# Designing a minibinder against a Bacteroidales nitroreductase

Target, a nitroreductase from Bacteroidales: MTLIELLKRNRSYRRFDRSVRPSQEIMASWIEGLRYTASARNMQPLKYLLVTDDALCHTLSQSVVWAGYLVEWAGPCENERPTAFVVQLLDTRLASNARFDEGLHLEALGLMAVESGFGACIFLSFDPKRIATMLDLPEHLMPISLVAIGKPIEQVEVRDVDAEANIRYYRDEEGRHYVPKRKREELIYRTIQ

Starting minibinder: SDEYLAELYTQLFATRREASAIVEQKKAVVNGPDGDSPAGRREAARLQRKIEKLKARALKLQDLIAEVYPARGDPYAGHDVEN

A model of the two together, with the target as the first chain:
Amino acid sequence: MTLIELLKRNRSYRRFDRSVRPSQEIMASWIEGLRYTASARNMQPLKYLLVTDDALCHTLSQSVVWAGYLVEWAGPCENERPTAFVVQLLDTRLASNARFDEGLHLEALGLMAVESGFGACIFLSFDPKRIATMLDLPEHLMPISLVAIGKPIEQVEVRDVDAEANIRYYRDEEGRHYVPKRKREELIYRTIQ
Amino acid sequence: SDEYLAELYTQLFATRREASAIVEQKKAVVNGPDGDSPAGRREAARLQRKIEKLKARALKLQDLIAEVYPARGDPYAGHDVEN
Repeated sequence: MTLIELLKRNRSYRRFDRSVRPSQEIMASWIEGLRYTASARNMQPLKYLLVTDDALCHTLSQSVVWAGYLVEWAGPCENERPTAFVVQLLDTRLASNARFDEGLHLEALGLMAVESGFGACIFLSFDPKRIATMLDLPEHLMPISLVAIGKPIEQVEVRDVDAEANIRYYRDEEGRHYVPKRKREELIYRTIQ
Repeated sequence: SDEYLAELYTQLFATRREASAIVEQKKAVVNGPDGDSPAGRREAARLQRKIEKLKARALKLQDLIAEVYPARGDPYAGHDVEN
């Protein structure tokens, strides 16, 4: 599978086969892969908590906002919820922020999950004190992202749109998820030869 | 504050759950035995107005969370990430 094919398959997935869980070993292999991503000043300030406990996955799934533009959808039902979570933590003893590293790690994590037959959804917003208490985090490890993981059971389709079009994602009556994406011709401002 | 942010999330989750439940109620009315009757159409319309009210409330709560959450410098508060 080419890297571009992995990128195309790396959609935000929000409904999962509840019976399929990534092993702790495969999730640890993804963290091994993250060691080879770029890091600002080579500081490497991010740490990870891997969650496969079913009760914690249930509670975490209830602690995030699923699909903010789908305001009348409360997230996946019990049979479709994620079967693992990855919690991205900032080690505040090492840095006060990791804004550059955060996105690089999250994209790489999604790609490795897809390559392994899973899919992911990234949450950048949640009640950080509730998450820290729930996971018994020490003060120096600040939760900055949550990543839901599981085997996807939904279709997600990219739709090319022009610059003036609405870019909000939506679902059809069958539950298919559509993601408007700007065209390559728009993203390339100019080529200088 | 921490307490205010926690309250906003609590209200948002409750509001979205209620809206989702009303959507399912509307589907049951529309697909039910009296869905095409005048009474069924009136009930579907009533449920739709309730859905719209709850959606407006949820959107407002998401905006309030975004205002409180600026300490991360993240304009995406109240949303997950779309790939």

All structures and binding effects here are computed predictions, and none has been measured in an experiment.

## 1. Positions 5, 13 and 83

Q: What happens when the starting binder takes L to F at position 5, F to A at position 13 and N to D at position 83?

A: The variant is predicted to diminish binding sharply, so the starting design remains the current lead. In that lead, helix 1 residue L5 grazes target P128, and F13 rests against target S63, V64 and V65. The terminal N83 hydrogen-bonds with the target's N10 to S12 loop. The variant cannot be placed reliably on the target, so its contacts are unknown. Losing the large F13 ring is a plausible cause, but the mutations cannot be separated.

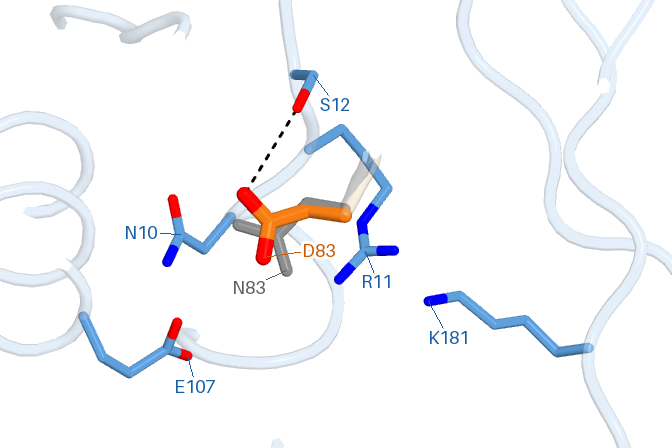
N to D at binder position 83 near target N10, R11 and S12, with the old side chain gray, the new one orange and target residues blue. The close-ups each come from a single predicted structure, whose polar contacts are dashed; the discussion ignores those that don't recur across predictions.

## 2. Positions 59 and 77

Q: How does the binder fare with L to E at position 59 and A to M at position 77?

A: The pair is predicted to boost binding and becomes the current lead. In helix 2, E59 touches target V71 as leucine did. In the binder's tail loop, A77 only brushed target S125, whereas M77 lies against both L124 and S125. This added nonpolar contact may outweigh the loss of binder Y69's hydrogen bond to target F126 and binder R72's contact with target I144, though neither mutation is tested alone.

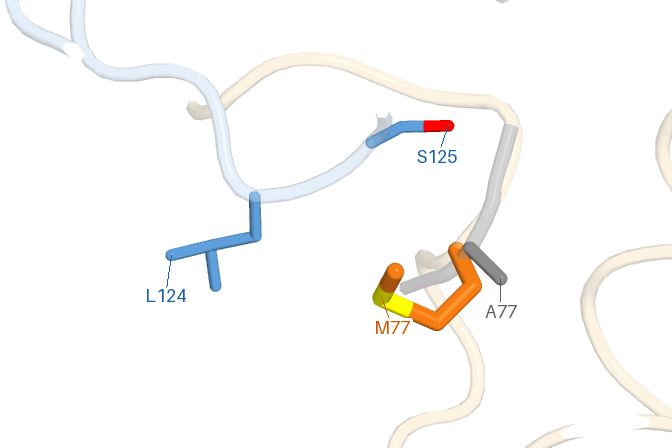
A to M at binder position 77, beside target L124 and S125.

## 3. Positions 56 and 74

Q: What follows from A to V at position 56 together with D to Y at position 74?

A: Predicted binding gets a boost, and both mutations are carried forward. Position 56, in helix 2, has no lasting target contact with either side chain. In the tail, D74 skimmed target L124, and Y74 finds no stable partner. Binder D80 gains a hydrogen bond to target Y169 but leaves W66, and binder M77 leaves target L124. The tail seems to resettle, but the contacts do not clearly explain the gain.

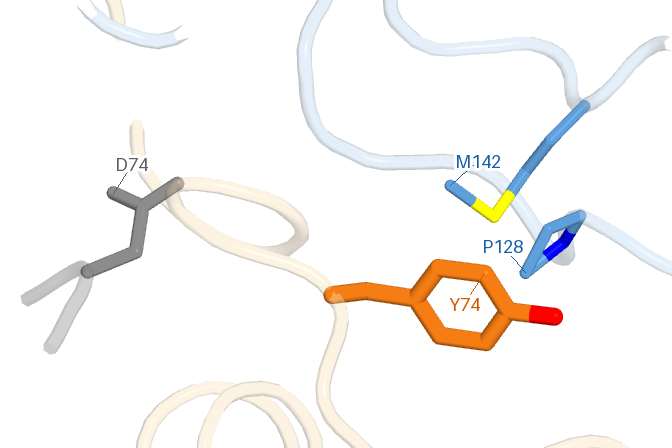
D to Y at binder position 74 near target P128 and M142, with the old binder overlaid on the new pose.

## 4. Positions 13, 62 and 82

Q: What is the effect of F to R at position 13, Q to V at position 62 and E to D at position 82?

A: Together they are predicted to diminish binding greatly, and the current lead stays. Binder R13 gives up phenylalanine's contacts with target S63 to V65 and brings a positive charge near target R130. In helix 2, V62 cannot make glutamine's hydrogen bond to the target G68 backbone. The shorter D82 in the tail keeps the salt bridge with target R14 but loses H177 and V179. Any of these could contribute.

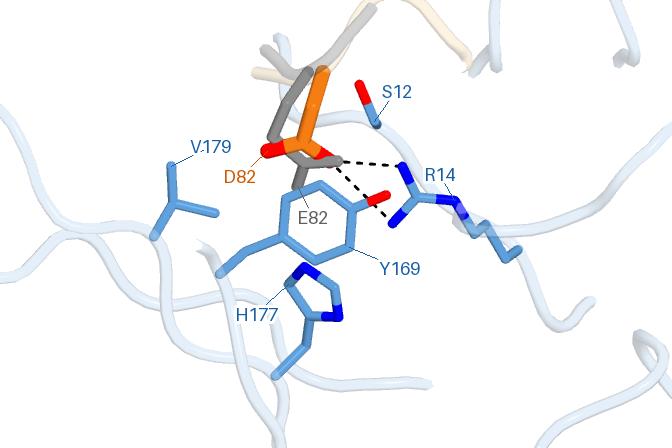
E to D at binder position 82, among target R14, Y169, H177 and V179.

## 5. Position 69

Q: What does Y to L at position 69 do?

A: This single mutation is predicted to boost binding, giving a new current lead. In the previous lead's model, binder Y69 in helix 2 touches target P128 and hydrogen-bonds to the F126 backbone. L69 keeps only the proline contact, while binder S20 gains a backbone hydrogen bond with target E72. The hydroxyl appears dispensable, and a nonpolar side chain seems to suit the proline ring.

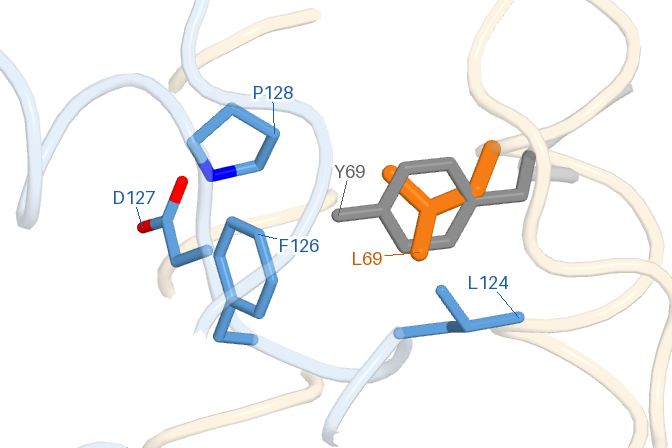
Y to L at binder position 69, near target F126, D127 and P128.

## 6. Position 79

Q: How does H to R at position 79 compare with the current lead?

A: Predicted binding is essentially unchanged, and the mutation is not kept. In this lead, the tail residue H79 has no persistent target contact, and R79 only brushes target L124 and S125. The backbone of binder N83 gains a hydrogen bond to target R11, without evident benefit.

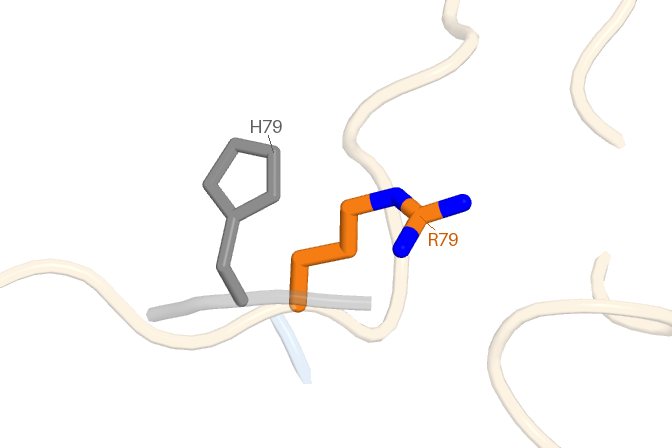
H to R at binder position 79, with no target residue near enough to be drawn.

## 7. Positions 69, 70 and 79

Q: What comes of combining L to F at position 69, P to A at position 70 and H to R at position 79?

A: A boost in binding is predicted, and all three enter the current lead. Binder F69 rests on target P128 as leucine did, position 70 stays off the target, and R79 again grazes target L124 and S125. Binder R16 gains contact with target V65 and binder M77 with target M142, although hydrogen bonds to target L70 and E72 disappear. Since R79 alone changed little, the broader ring at 69 or the removal of proline from helix 2 is a likelier cause, but neither is isolated.

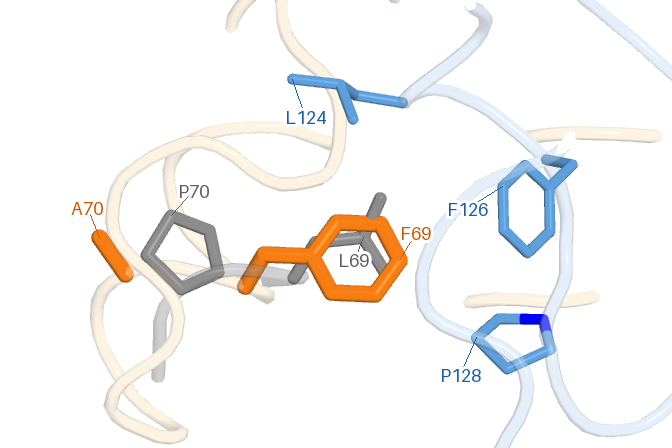
L to F at binder position 69 and P to A at position 70, near target L124, F126 and P128.

## 8. Positions 16 and 23

Q: How does the design respond to R to E at position 16 and V to N at position 23?

A: The prediction shows no real change in binding, so the current lead stands. From helix 1, R16 lies against target V65 and V71 and donates hydrogen bonds to the backbone of W66, A67 and W73. E16 loses these bonds and makes only glancing contact. Binder N23 touches target E72 as valine did. New contacts, including binder A19 with target V71 and binder Y74 with target S96, may compensate for the surprisingly well-tolerated charge reversal.

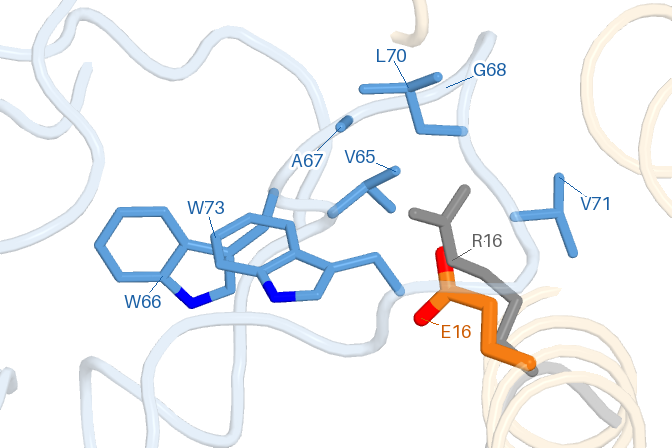
R to E at binder position 16, beside target V65, W66, A67, V71 and W73.

## 9. Positions 5 and 78

Q: What results from L to F at position 5 and G to F at position 78?

A: Binding is predicted to diminish steeply, and both mutations are dropped. Binder F5 presses on target D127, which leucine only skimmed. In the tail, F78 keeps glycine's backbone hydrogen bond with target L124 and adds contacts with V65, S125 and F126. However, binder Y9 loses target V65 and its hydrogen bond to S125, and binder D2 loses target K129. The new rings may crowd helix 1 out of a site it already fills.

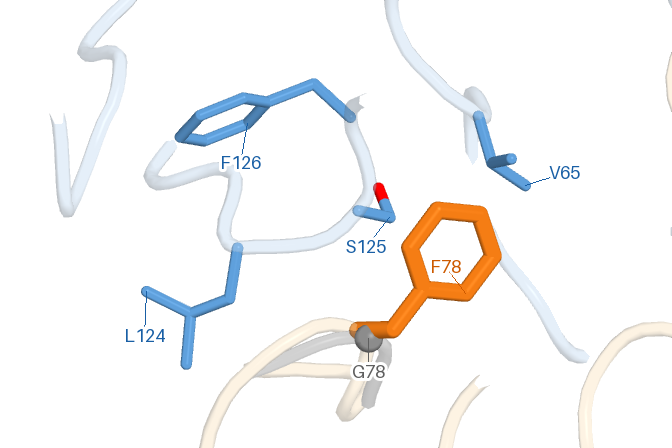
G to F at binder position 78, among target V65, L124, S125 and F126.

## 10. Position 76

Q: What about Y to D at position 76?

A: Binding is predicted to stay about level, and the current lead is retained. Either side chain at this tail position only grazes target L124, which probably explains why such different residues are interchangeable. Binder N83 gains contact with target N10, while binder M77 loses target M142.

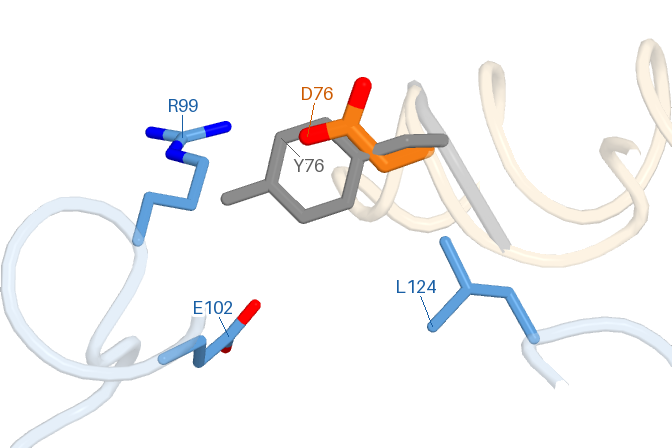
Y to D at binder position 76, near target R99, E102 and L124.

## 11. Positions 2 and 55

Q: Where do D to W at position 2 and K to M at position 55 leave the binder?

A: They leave predicted binding much as it was and are not adopted. At the start of helix 1, D2 touches target K129, and W2 extends this to P128 and M142. In helix 2, M55 meets target V71 and E72 as lysine did. The added nonpolar contact may simply offset the loss of charges that complement target K129 and E72.

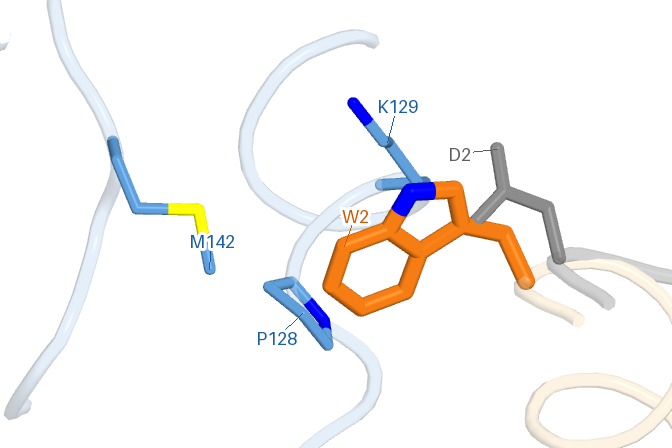
D to W at binder position 2, beside target P128, K129 and M142.

## 12. Positions 16 and 76

Q: What is the outcome of R to K at position 16 with Y to D at position 76?

A: The pair neither boosts nor diminishes predicted binding appreciably, so the current lead holds. Binder K16 keeps the contact with target V65 and the hydrogen bonds to the W66 and W73 backbone, and trades A67 for L70 and V71. Lysine can donate to backbone carbonyls much as arginine does. Binder D76 again only skims target L124.

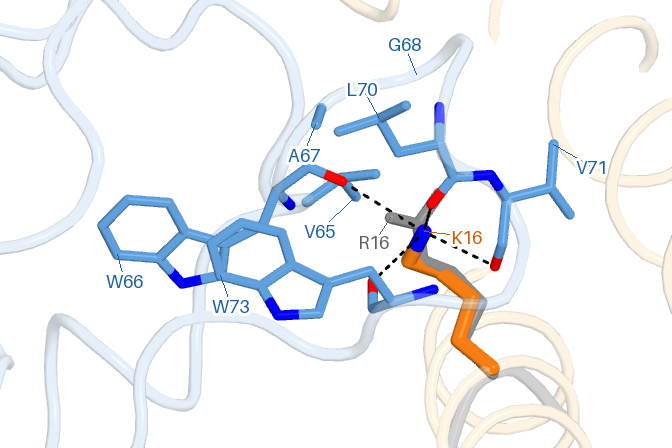
R to K at binder position 16, beside target V65, W66, L70, V71 and W73.

## 13. Positions 62 and 69

Q: How do Q to N at position 62 and F to D at position 69 affect the design?

A: This variant is predicted to diminish binding severely and is set aside. Binder N62, shorter than glutamine, no longer reaches the target G68 backbone. Binder D69 loses target P128, a nonpolar surface poorly suited to a carboxylate. Binder Y9 also loses its hydrogen bond to target S125, and binder L12 leaves target V65. Either mutation, or both, may loosen the seating of the helices.

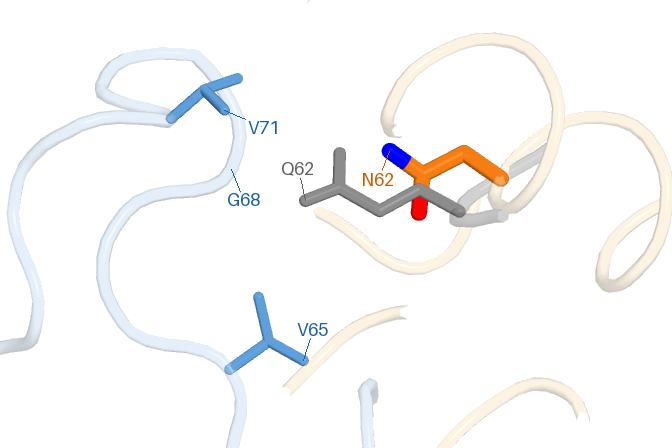
Q to N at binder position 62, near target V65, G68 and V71.

## 14. Positions 16 and 82

Q: What happens with R to F at position 16 and E to R at position 82?

A: The models predict greatly diminished binding, and the current lead is unchanged. Binder F16 still touches target V65 and V71 but cannot hydrogen-bond to the loop's backbone, and binder Y9 and L12 lose target V65. Binder R82 replaces the salt bridge to target R14 with a like-charge encounter and loses the hydrogen bond to H177. Because the variant with E16 tolerated losing those backbone bonds, repulsion at 82 is the stronger suspect, though the bulk of F16 may also matter.

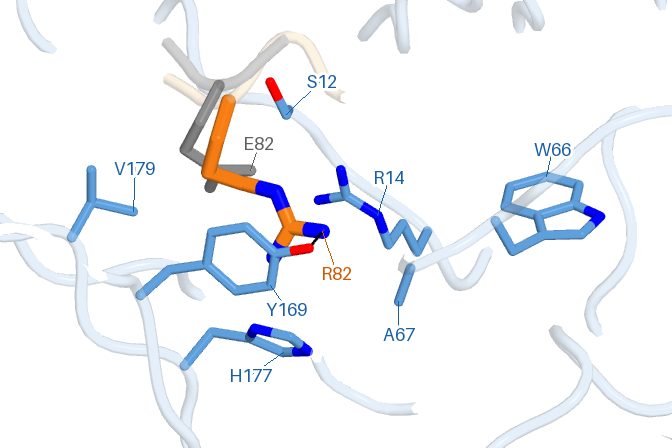
E to R at binder position 82, among target R14, Y169, H177 and V179.

## 15. Positions 2 and 80

Q: What do D to I at position 2 and D to N at position 80 bring?

A: They are predicted to diminish binding, and neither is kept. Binder I2 only brushes target K129, against which aspartate rested. In the tail, N80 keeps the hydrogen bond to target Y169 but loses its hold on G68. Since the variant with W2 tolerated losing aspartate, position 80 may matter more, though tryptophan made contacts that isoleucine does not.

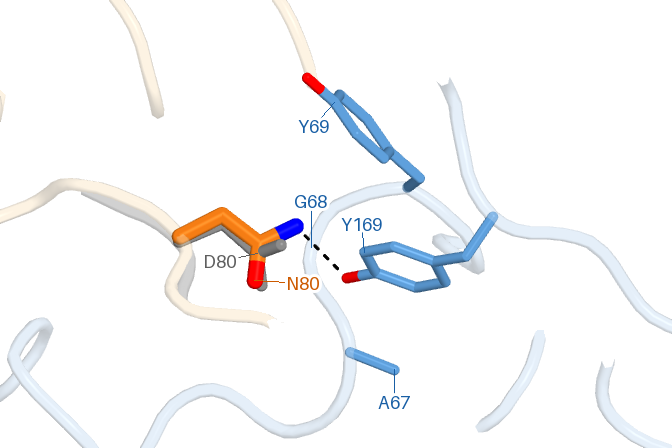
D to N at binder position 80, near target A67, G68 and Y169.

## The resulting design

The best design is variant 7: SDEYLAELYTQLFATRREASAIVEQKKAVVNGPDGDSPAGRREAARLQRKIEKLKVRAEKLQDLIAEVFAARGYPYMGRDVEN

Relative to the start, it carries A to V at position 56, L to E at 59, Y to F at 69, P to A at 70, D to Y at 74, A to M at 77 and H to R at 79. Together these are predicted to boost binding greatly, and the interface is modelled with confidence.

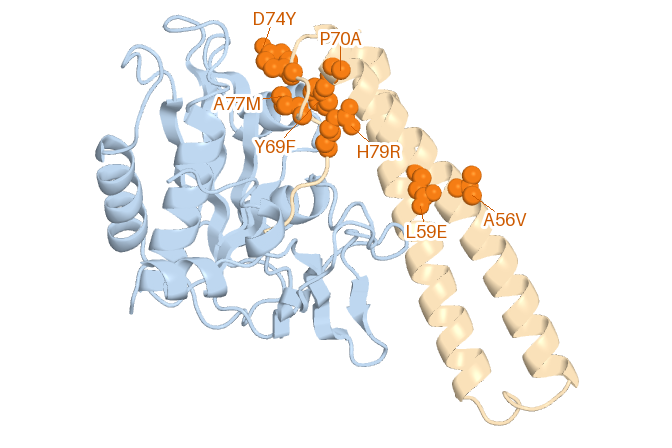
The final complex, with the target pale blue, the binder pale orange and the side chains that differ from the start as orange spheres.

## What this target wants from a binder

On helix 1, the predictions favor keeping Y9, L12 and F13 around target V65, with Y9 also hydrogen-bonding to target S125 and F126. Arginine or lysine at binder position 16 can bond to the backbone of the target's W66 to W73 loop, although a variant with glutamate fares about as well. On helix 2, they favor glutamine at 62, long enough to reach target G68, and leucine or phenylalanine at 69 against target P128.

In the binder's tail, the models favor methionine at 77 against target F126, M142 and I144, and glycine at 78. They also favor D80 for target G68 and Y169, E82 for target R14 and H177, and N83 for the target's N10 to S12 loop. Binder positions 76 and 79 look permissive.

The predictions argue against bulky rings at binder positions 5 and 78, alanine or arginine at 13, shorter side chains at 62, aspartate at 69, asparagine at 80, and shortening or reversing the charge at 82. Each warning comes from combined mutations, so the share due to any single position remains uncertain.